# Tuning a nanobody against a recombinase domain protein

The target is a protein containing a resolvase/invertase-type recombinase catalytic domain. The site is largely helical and mixes hydrophobic side chains with acidic and basic ones.

Target sequence: MRQSITALHKGRDWMDRERDLHARFHPDEIRVEMDPLVRLMNDRRYVLDRCLTRIEAAGRVPRVCLYLFAARGIEPAHSCDAARDYALQEGWQISTLQAFTDPFGVTDPLLRPGWSAVRHQIRAGFIDGVVALTHSVISPHVDEYELQLALVEESGGFVALVTPETAGTAS

The binder is a 115-residue nanobody (VHH), with this starting sequence: QLQLVESGGGLVQAGGSMRLSCAASRNITGYVVGWHRQAPGKQRELVAKIIADFITYADSVKGRFTISRDNTKNTVYLQMNSLKVEDTAVYYCAARRFRSDGLYWGQGTQVTVSS

Structure prediction before any mutation:
């Protein structure tokens, strides 16, 4: 059921044939850019689904870690519980290291030691992906967030969010 | 629309070095940029790619080729050392954004390695 709604084709059919025939003739003139965050949500989900299919075909259970970003000295206990519950509900294994945390103040994910450790764990093959509460835990800035999604994909892993980028309210 | 222009190719003797450049028409910080090559009668193959601090090389060029980027010039480089006759090919620069439908390709630059 849900498979027929998502990006089953590489985005081609649902956009080009059914929604936006006019854009094909004058792409620059009439193209309405999709909200960048909605585009990234769809791309993240595509990568996630591809990874899950590959892991299941190999007869394995996905193994993940949690990523937490501490806000202004607030302990991330609720975020940790939510991310853990999400992974367990999906039937995923949580790595023995469980969670990586960065303190408030270092906004650029490229400079964060916890986030760098997550990417290293994925690249090394110790985990298949990471669970975070929201995209803003990784970065509230669309360009920074997009780069991190690309880096995780290039490392062969996925990002799962407890709360999607648009929380299912996109119309 | 992203445009890519390769330069730096030419004729070089085996054991020599050559540096290719790929100039982009706009900022490529968020792009996966790579070099591909196509020898006569063969399929196009990935040589190297770079995104931020993540770099991948084909096994055939590891240790001999180095990919790098200069984001202030929107340019990606391929330094090719210890060239072999087998490296003879048209070299293409390619770029894509995260999960885009396809690659943007340059026109290619010929590299010929003579024995």
């Amino acid at each position: 059921m849900r498979q027929s709604i998502t990006a089953l084709h590489k985005g081609r059919d649902w956009m080009d044939r059914e929604r936006d025939l006019h854009a094909r003739f004058h792409p620059d003139e009439i193209r309405v850019e999709m909200d960048p965050l909605v585009r990234l949500m769809n791309d993240r989900r595509y990568v996630l689904d591809r990874c899950l299919t590959r892991i299941e075909a190999a007869g394995r259970v996905p193994r993940v870690c949690l990523y937490l970003f501490a806000a202004r000295g607030i302990e991330p206990a609720h975020s940790c519980d939510a991310a853990r519950d999400y992974a367990l509900q999906e039937g995923w294994q949580i790595s023995t290291l469980q969670a990586f945390t960065d303190p408030f103040g270092v906004t650029d994910p490229l400079l964060r030691p916890g986030w760098s450790a997550v990417r290293h764990q994925i690249r090394a093959g110790f985990i298949d992906g990471v669970v975070a509460l929201t995209h803003s835990v990784i970065s509230p800035h669309v360009d920074e967030y997009e780069l991190q999604l690309a880096l995780v994909e290039e490392s062969g892993g996925f990002v799962a969010l407890v709360t999607p980028e648009t929380a299912g309210t996109a119309s | 629309q992203l445009q890519l222009v390769e330069s730096g190719g030419g004729l070089v003797q085996a054991g020599g070095s050559m540096r290719l450049s790929c100039a982009a028409s706009r900022n490529i910080t968020g792009y996966v940029v790579g070099w591909h090559r196509q020898a006569p009668g063969k399929q196009r193959e990935l040589v190297a790619k770079i995104i931020a601090d993540f770099i991948t090389y084909a096994d055939s060029v590891k240790g001999r080729f180095t990919i790098s980027r200069d984001n202030t010039k929107n340019t990606v480089y391929l330094q090719m050392n210890s060239l072999k006759v087998e490296d003879t090919a048209v070299y293409y620069c390619a770029a894509r954004r995260f999960r885009s439908d396809g690659l943007y390709w340059g026109q290619g630059t010929q590299v010929t390695v003579s024995s």

Numbering is sequential along each chain and follows no antibody scheme. Every structure and binding effect described here is computed, not measured. Each mutant is made from, and compared with, the best design so far, called the reference.

## 1. K49->R

Which direction does predicted affinity move with K49->R in CDR2? Downward, so K49 stays.

The lysine forms a salt bridge with target E154, whereas the mutant cannot be placed reliably on the target. Arginine keeps the charge, so side-chain size or shape probably matters too.

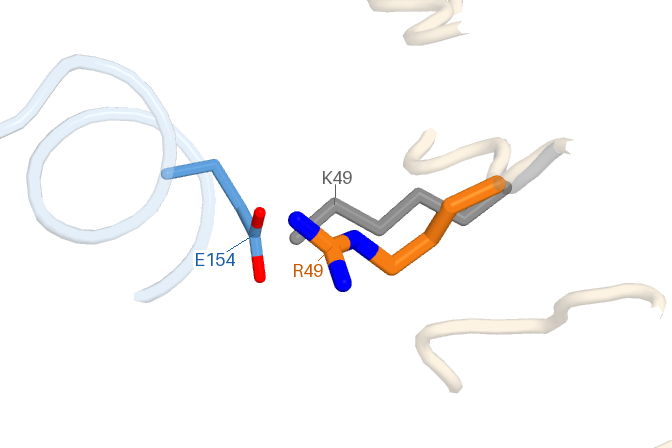
K49->R overlaid on the reference pose near target E154, with the old side chain gray, the new one orange and target residues blue. These views use one predicted model apiece and draw its polar contacts as dashes; only those that persist from model to model count as bonds in the text.

## 2. T56->D

Does T56->D in CDR2 enhance binding? Yes, predicted binding improves greatly, and this mutant becomes the reference.

Threonine has no consistent partner, while aspartate rests against target I5 in a shifted pose. That contact alone does not explain so large a gain.

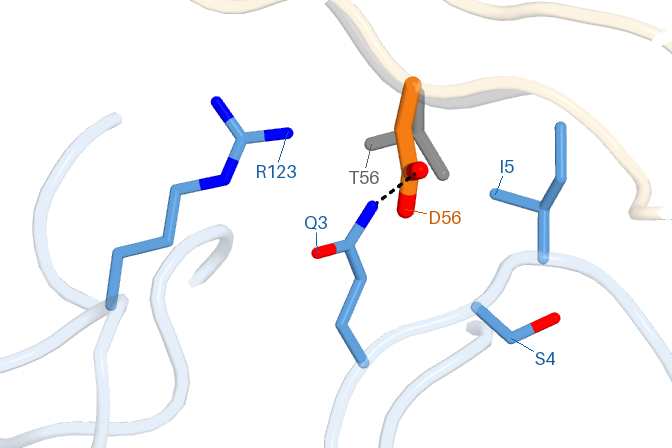
T56->D in the mutant's pose, with target Q3, S4, I5 and R123.

## 3. R97->N

Consider R97->N in CDR3. Does it raise, lower or preserve binding? It sharply lowers predicted binding, and R97 is kept.

Arginine makes a salt bridge with target E146. Short, neutral asparagine cannot, which may be why no dependable binding pose emerges.

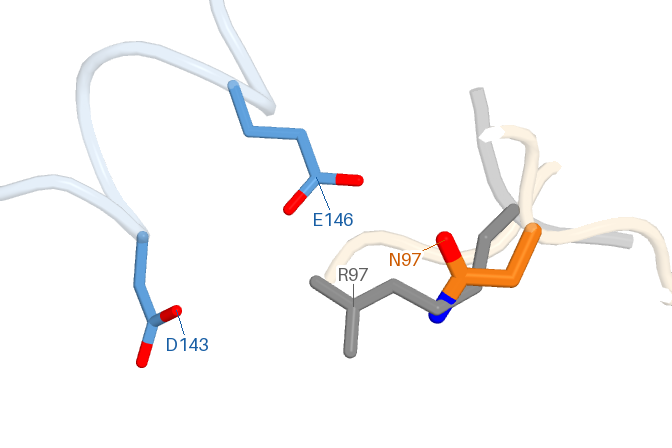
R97->N overlaid on the reference pose, with target D143 and E146.

## 4. K49->H

If the reference acquires K49->H in CDR2, which way does binding move? Steeply downward, by prediction, so lysine remains.

The mutant's placement on the target is uncertain. Histidine is shorter than lysine and mostly uncharged, so it is probably a poor substitute in the salt bridge with target E154.

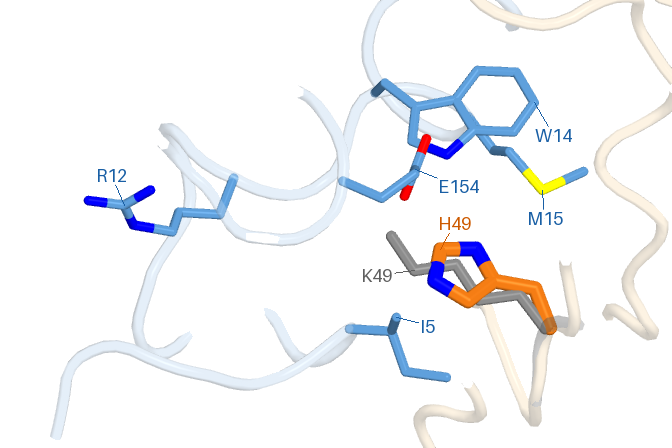
K49->H overlaid on the reference pose, with target I5, R12, W14, M15 and E154.

## 5. I55->L

What verdict would you give I55->L in CDR2? Unfavorable: modelled binding goes down, and I55 stays.

Both residues hydrogen-bond to target R123 through their backbone. However, the binder moves, and its F98 loses touch with target L40 and V47. The different branching may act indirectly, by changing how the nanobody sits.

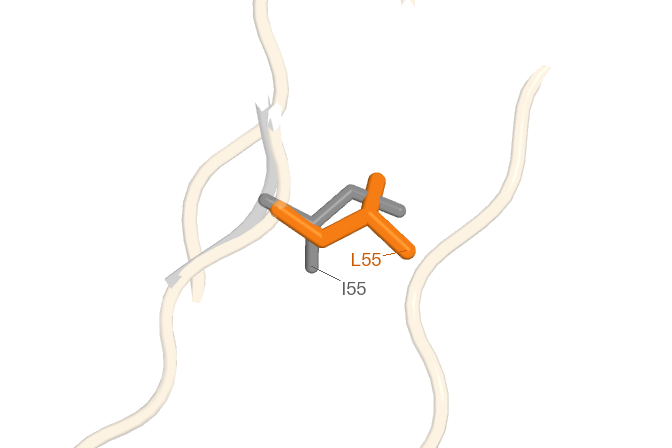
I55->L in the mutant's pose, with no target residue near enough to draw.

## 6. R97->D

Where does predicted affinity go with R97->D in CDR3? Far downward, leaving the reference unchanged.

The mutant has no reliable pose. Aspartate puts a negative charge where arginine pairs with target E146, so repulsion is plausible. Since asparagine also fares badly, losing arginine's reach and charge may be explanation enough.

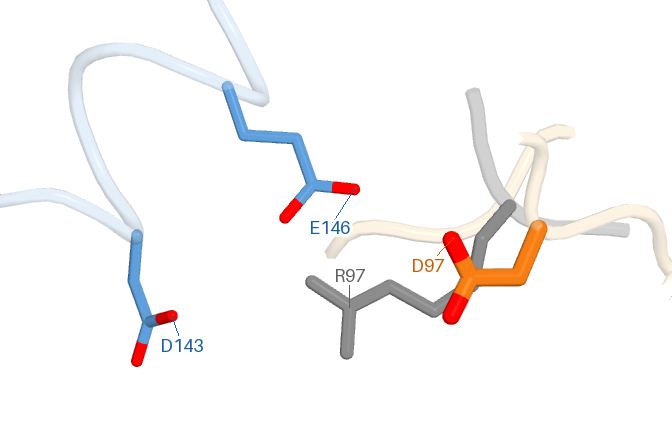
R97->D overlaid on the reference pose, with target D143 and E146.

## 7. F98->L

Does F98->L in CDR3 enhance binding? No, it reduces predicted binding, and F98 is retained.

The ring spans target L40, D43, V47, E146, L149, A150 and E153, while leucine meets only A150, L151 and E154. As the pose changes, binder K49 trades its salt bridge for contact with target W14, binder I51 moves from target L147 to E154, binder A52 leaves target L110, and binder F54 meets target R119. Leucine seems unable to bridge the two helical stretches that the ring spans.

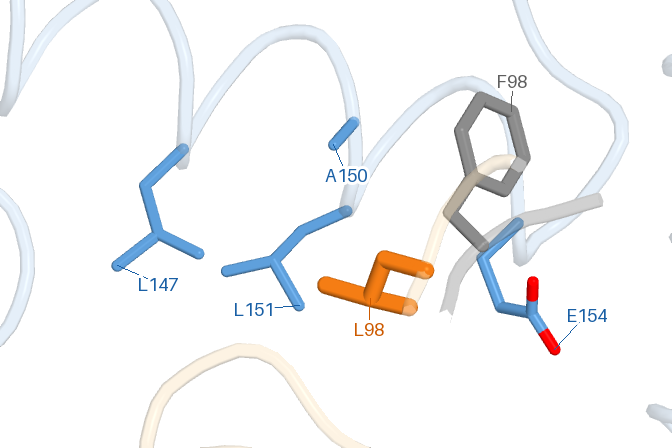
F98->L in the mutant's pose, with target L147, A150, L151 and E154.

## 8. V32->T

Take V32->T in CDR1. Is binding raised, lowered or preserved? Raised, in the prediction, and the mutation joins D56 in the reference.

Valine simply lies against target E154. Threonine is similar in size but hydrogen-bonds to it, probably suiting the carboxylate better. The pose also adjusts, bringing binder L103 against target H9.

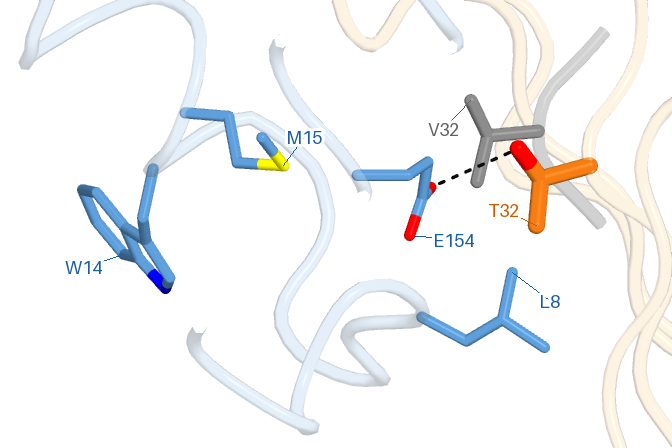
V32->T with target L8, W14, M15 and E154.

## 9. A52->L

Suppose the reference gains A52->L in CDR2. Which way does binding move? It is expected to fall, so A52 stays.

Leucine touches the same target residues as alanine: L110, L147 and L151. Binder I51 and F54 gain contact with target E154 and S155 respectively, while binder L103 leaves target H9. The extra bulk appears to displace the binder from a patch that alanine already fits.

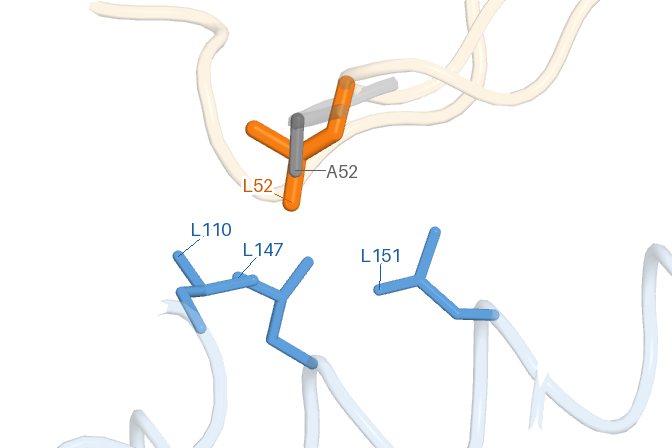
A52->L with target L110, L147 and L151.

## 10. F54->V

How would you judge F54->V in CDR2? Very unfavorable: computed binding drops sharply, and F54 is kept.

Phenylalanine lies against target R123 and E154, whereas valine touches target L151. In the altered pose, binder I51 gains target A150 and E154, but binder A52 and L103 lose target L110 and H9 respectively. A broad ring probably covers the long charged side chains in a way valine cannot.

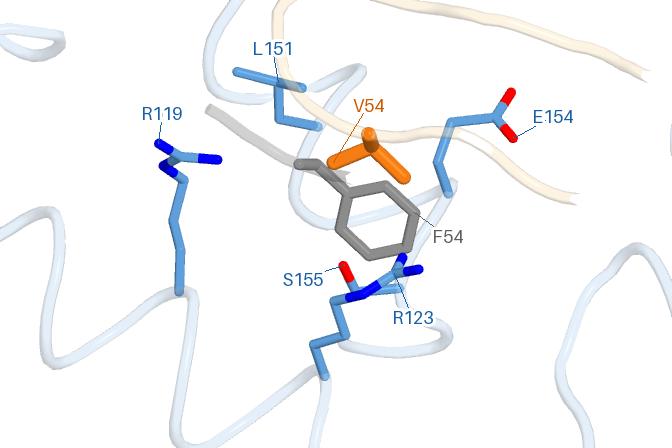
F54->V with target R119, R123, L151, E154 and S155.

## 11. G30->L

Which direction does predicted affinity take with G30->L in CDR1? Upward, making this mutant the reference.

Glycine only grazes target L147, while leucine settles against both L147 and D143. The added packing plausibly accounts for the gain, even though the binder shifts and its L103 parts from target H9.

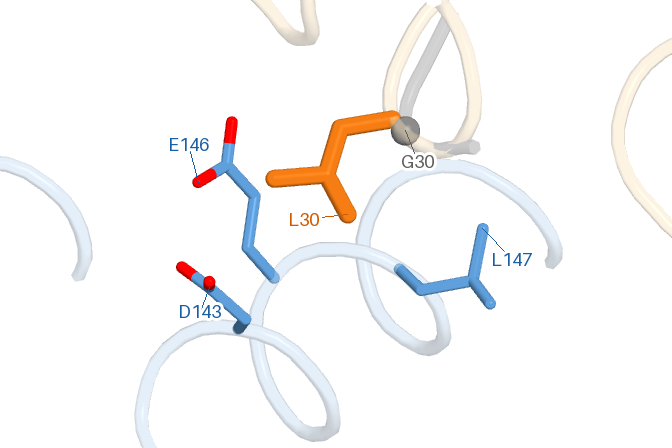
G30->L with target D143, E146 and L147.

## 12. T32->R

Does T32->R in CDR1 enhance binding? No, modelled binding weakens, so T32 remains.

The hydrogen bond with target E154 becomes a salt bridge, but the pose moves and binder L30 loses target L147. Arginine may be too long for this spot, with the charge pair failing to repay the disturbed packing.

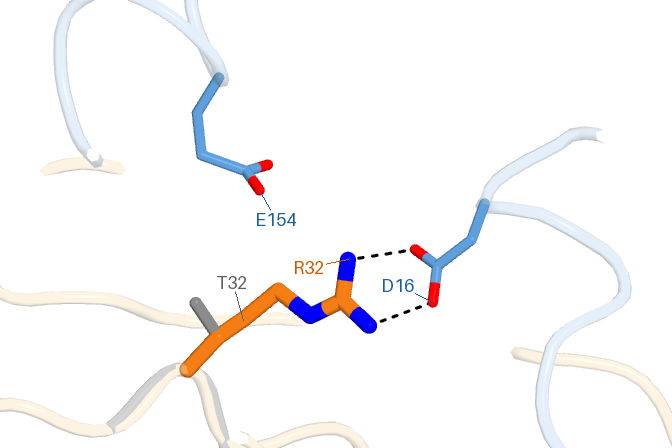
T32->R in the mutant's pose, with target D16 and E154.

## 13. F98->M

Consider F98->M in CDR3. Does it raise, lower or preserve binding? It roughly preserves predicted binding, and the reference keeps F98.

Of the ring's partners, methionine retains target D43, L149 and A150. With the binder repositioned, its L30 reaches target E146, its R96 pairs with target E153, and its R99 moves away from target R50, switching its salt bridge from E153 to D43. Unlike leucine, methionine still touches both helical stretches, which, along with the new contacts, may explain the tolerance.

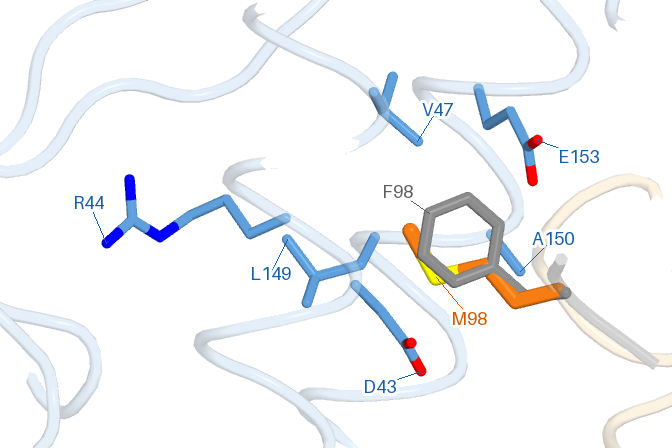
F98->M in the mutant's pose, with target D43, R44, V47, L149, A150 and E153.

## 14. R99->L

If the reference takes on R99->L in CDR3, where does binding go? Essentially nowhere, by prediction, so R99 stays.

Despite a change in pose, leucine keeps arginine's contacts with target D43, Y46 and V47. It gives up a salt bridge with target E153 but also removes a positive charge near target R50. These effects may cancel.

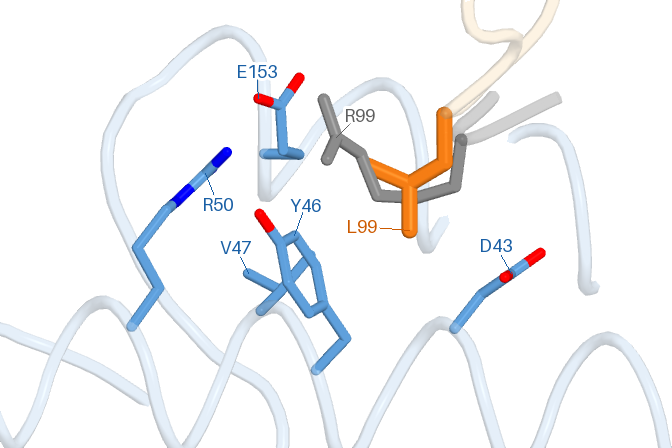
R99->L with target D43, Y46, V47, R50 and E153.

## 15. R99->F

What is your verdict on R99->F in CDR3? Neutral: predicted binding is about flat, and the reference stands.

Phenylalanine also lies against target D43, Y46 and V47 without arginine's attraction or repulsion. The pose shifts, and binder R96 takes over the pairing with target E153. Packing seems to matter more than charge at position 99.

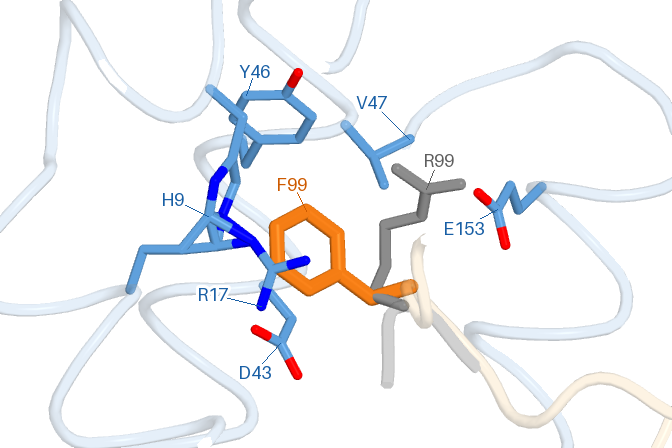
R99->F in the mutant's pose, with target H9, R17, D43, Y46, V47 and E153.

## What the predictions favor

The best design overall is mutant 11, which carries G30->L, V32->T and T56->D and is predicted to bind far better than the start.

Final sequence: QLQLVESGGGLVQAGGSMRLSCAASRNITLYTVGWHRQAPGKQRELVAKIIADFIDYADSVKGRFTISRDNTKNTVYLQMNSLKVEDTAVYYCAARRFRSDGLYWGQGTQVTVSS

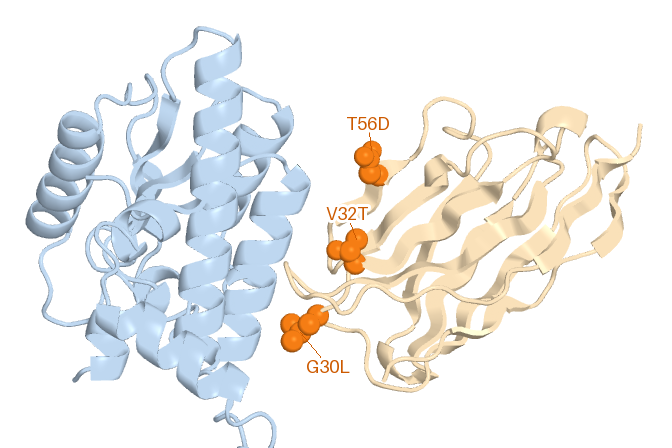
The final complex, with the target pale blue, the binder pale orange and the side chains that differ from the start as orange spheres.

In CDR1, the predictions favor leucine at 30 against target D143 and L147, and a small hydrogen-bonding threonine at 32 facing target E154. In CDR2, they favor lysine at 49 for the same glutamate, a small alanine at 52 against the target's leucines, an aromatic ring at 54 and isoleucine at 55. Aspartate at 56 brings the largest predicted gain, though the reason is unclear.

In CDR3, they favor arginine at 97 opposite target E146, and phenylalanine or methionine at 98 to reach across the helices. Position 99 accepts arginine, leucine or phenylalanine about equally.

The changes to avoid, by these predictions, are replacing binder K49 or R97, adding bulk at 32 or 52, putting leucine at 55, and exchanging the rings at 54 or 98 for smaller, branched side chains.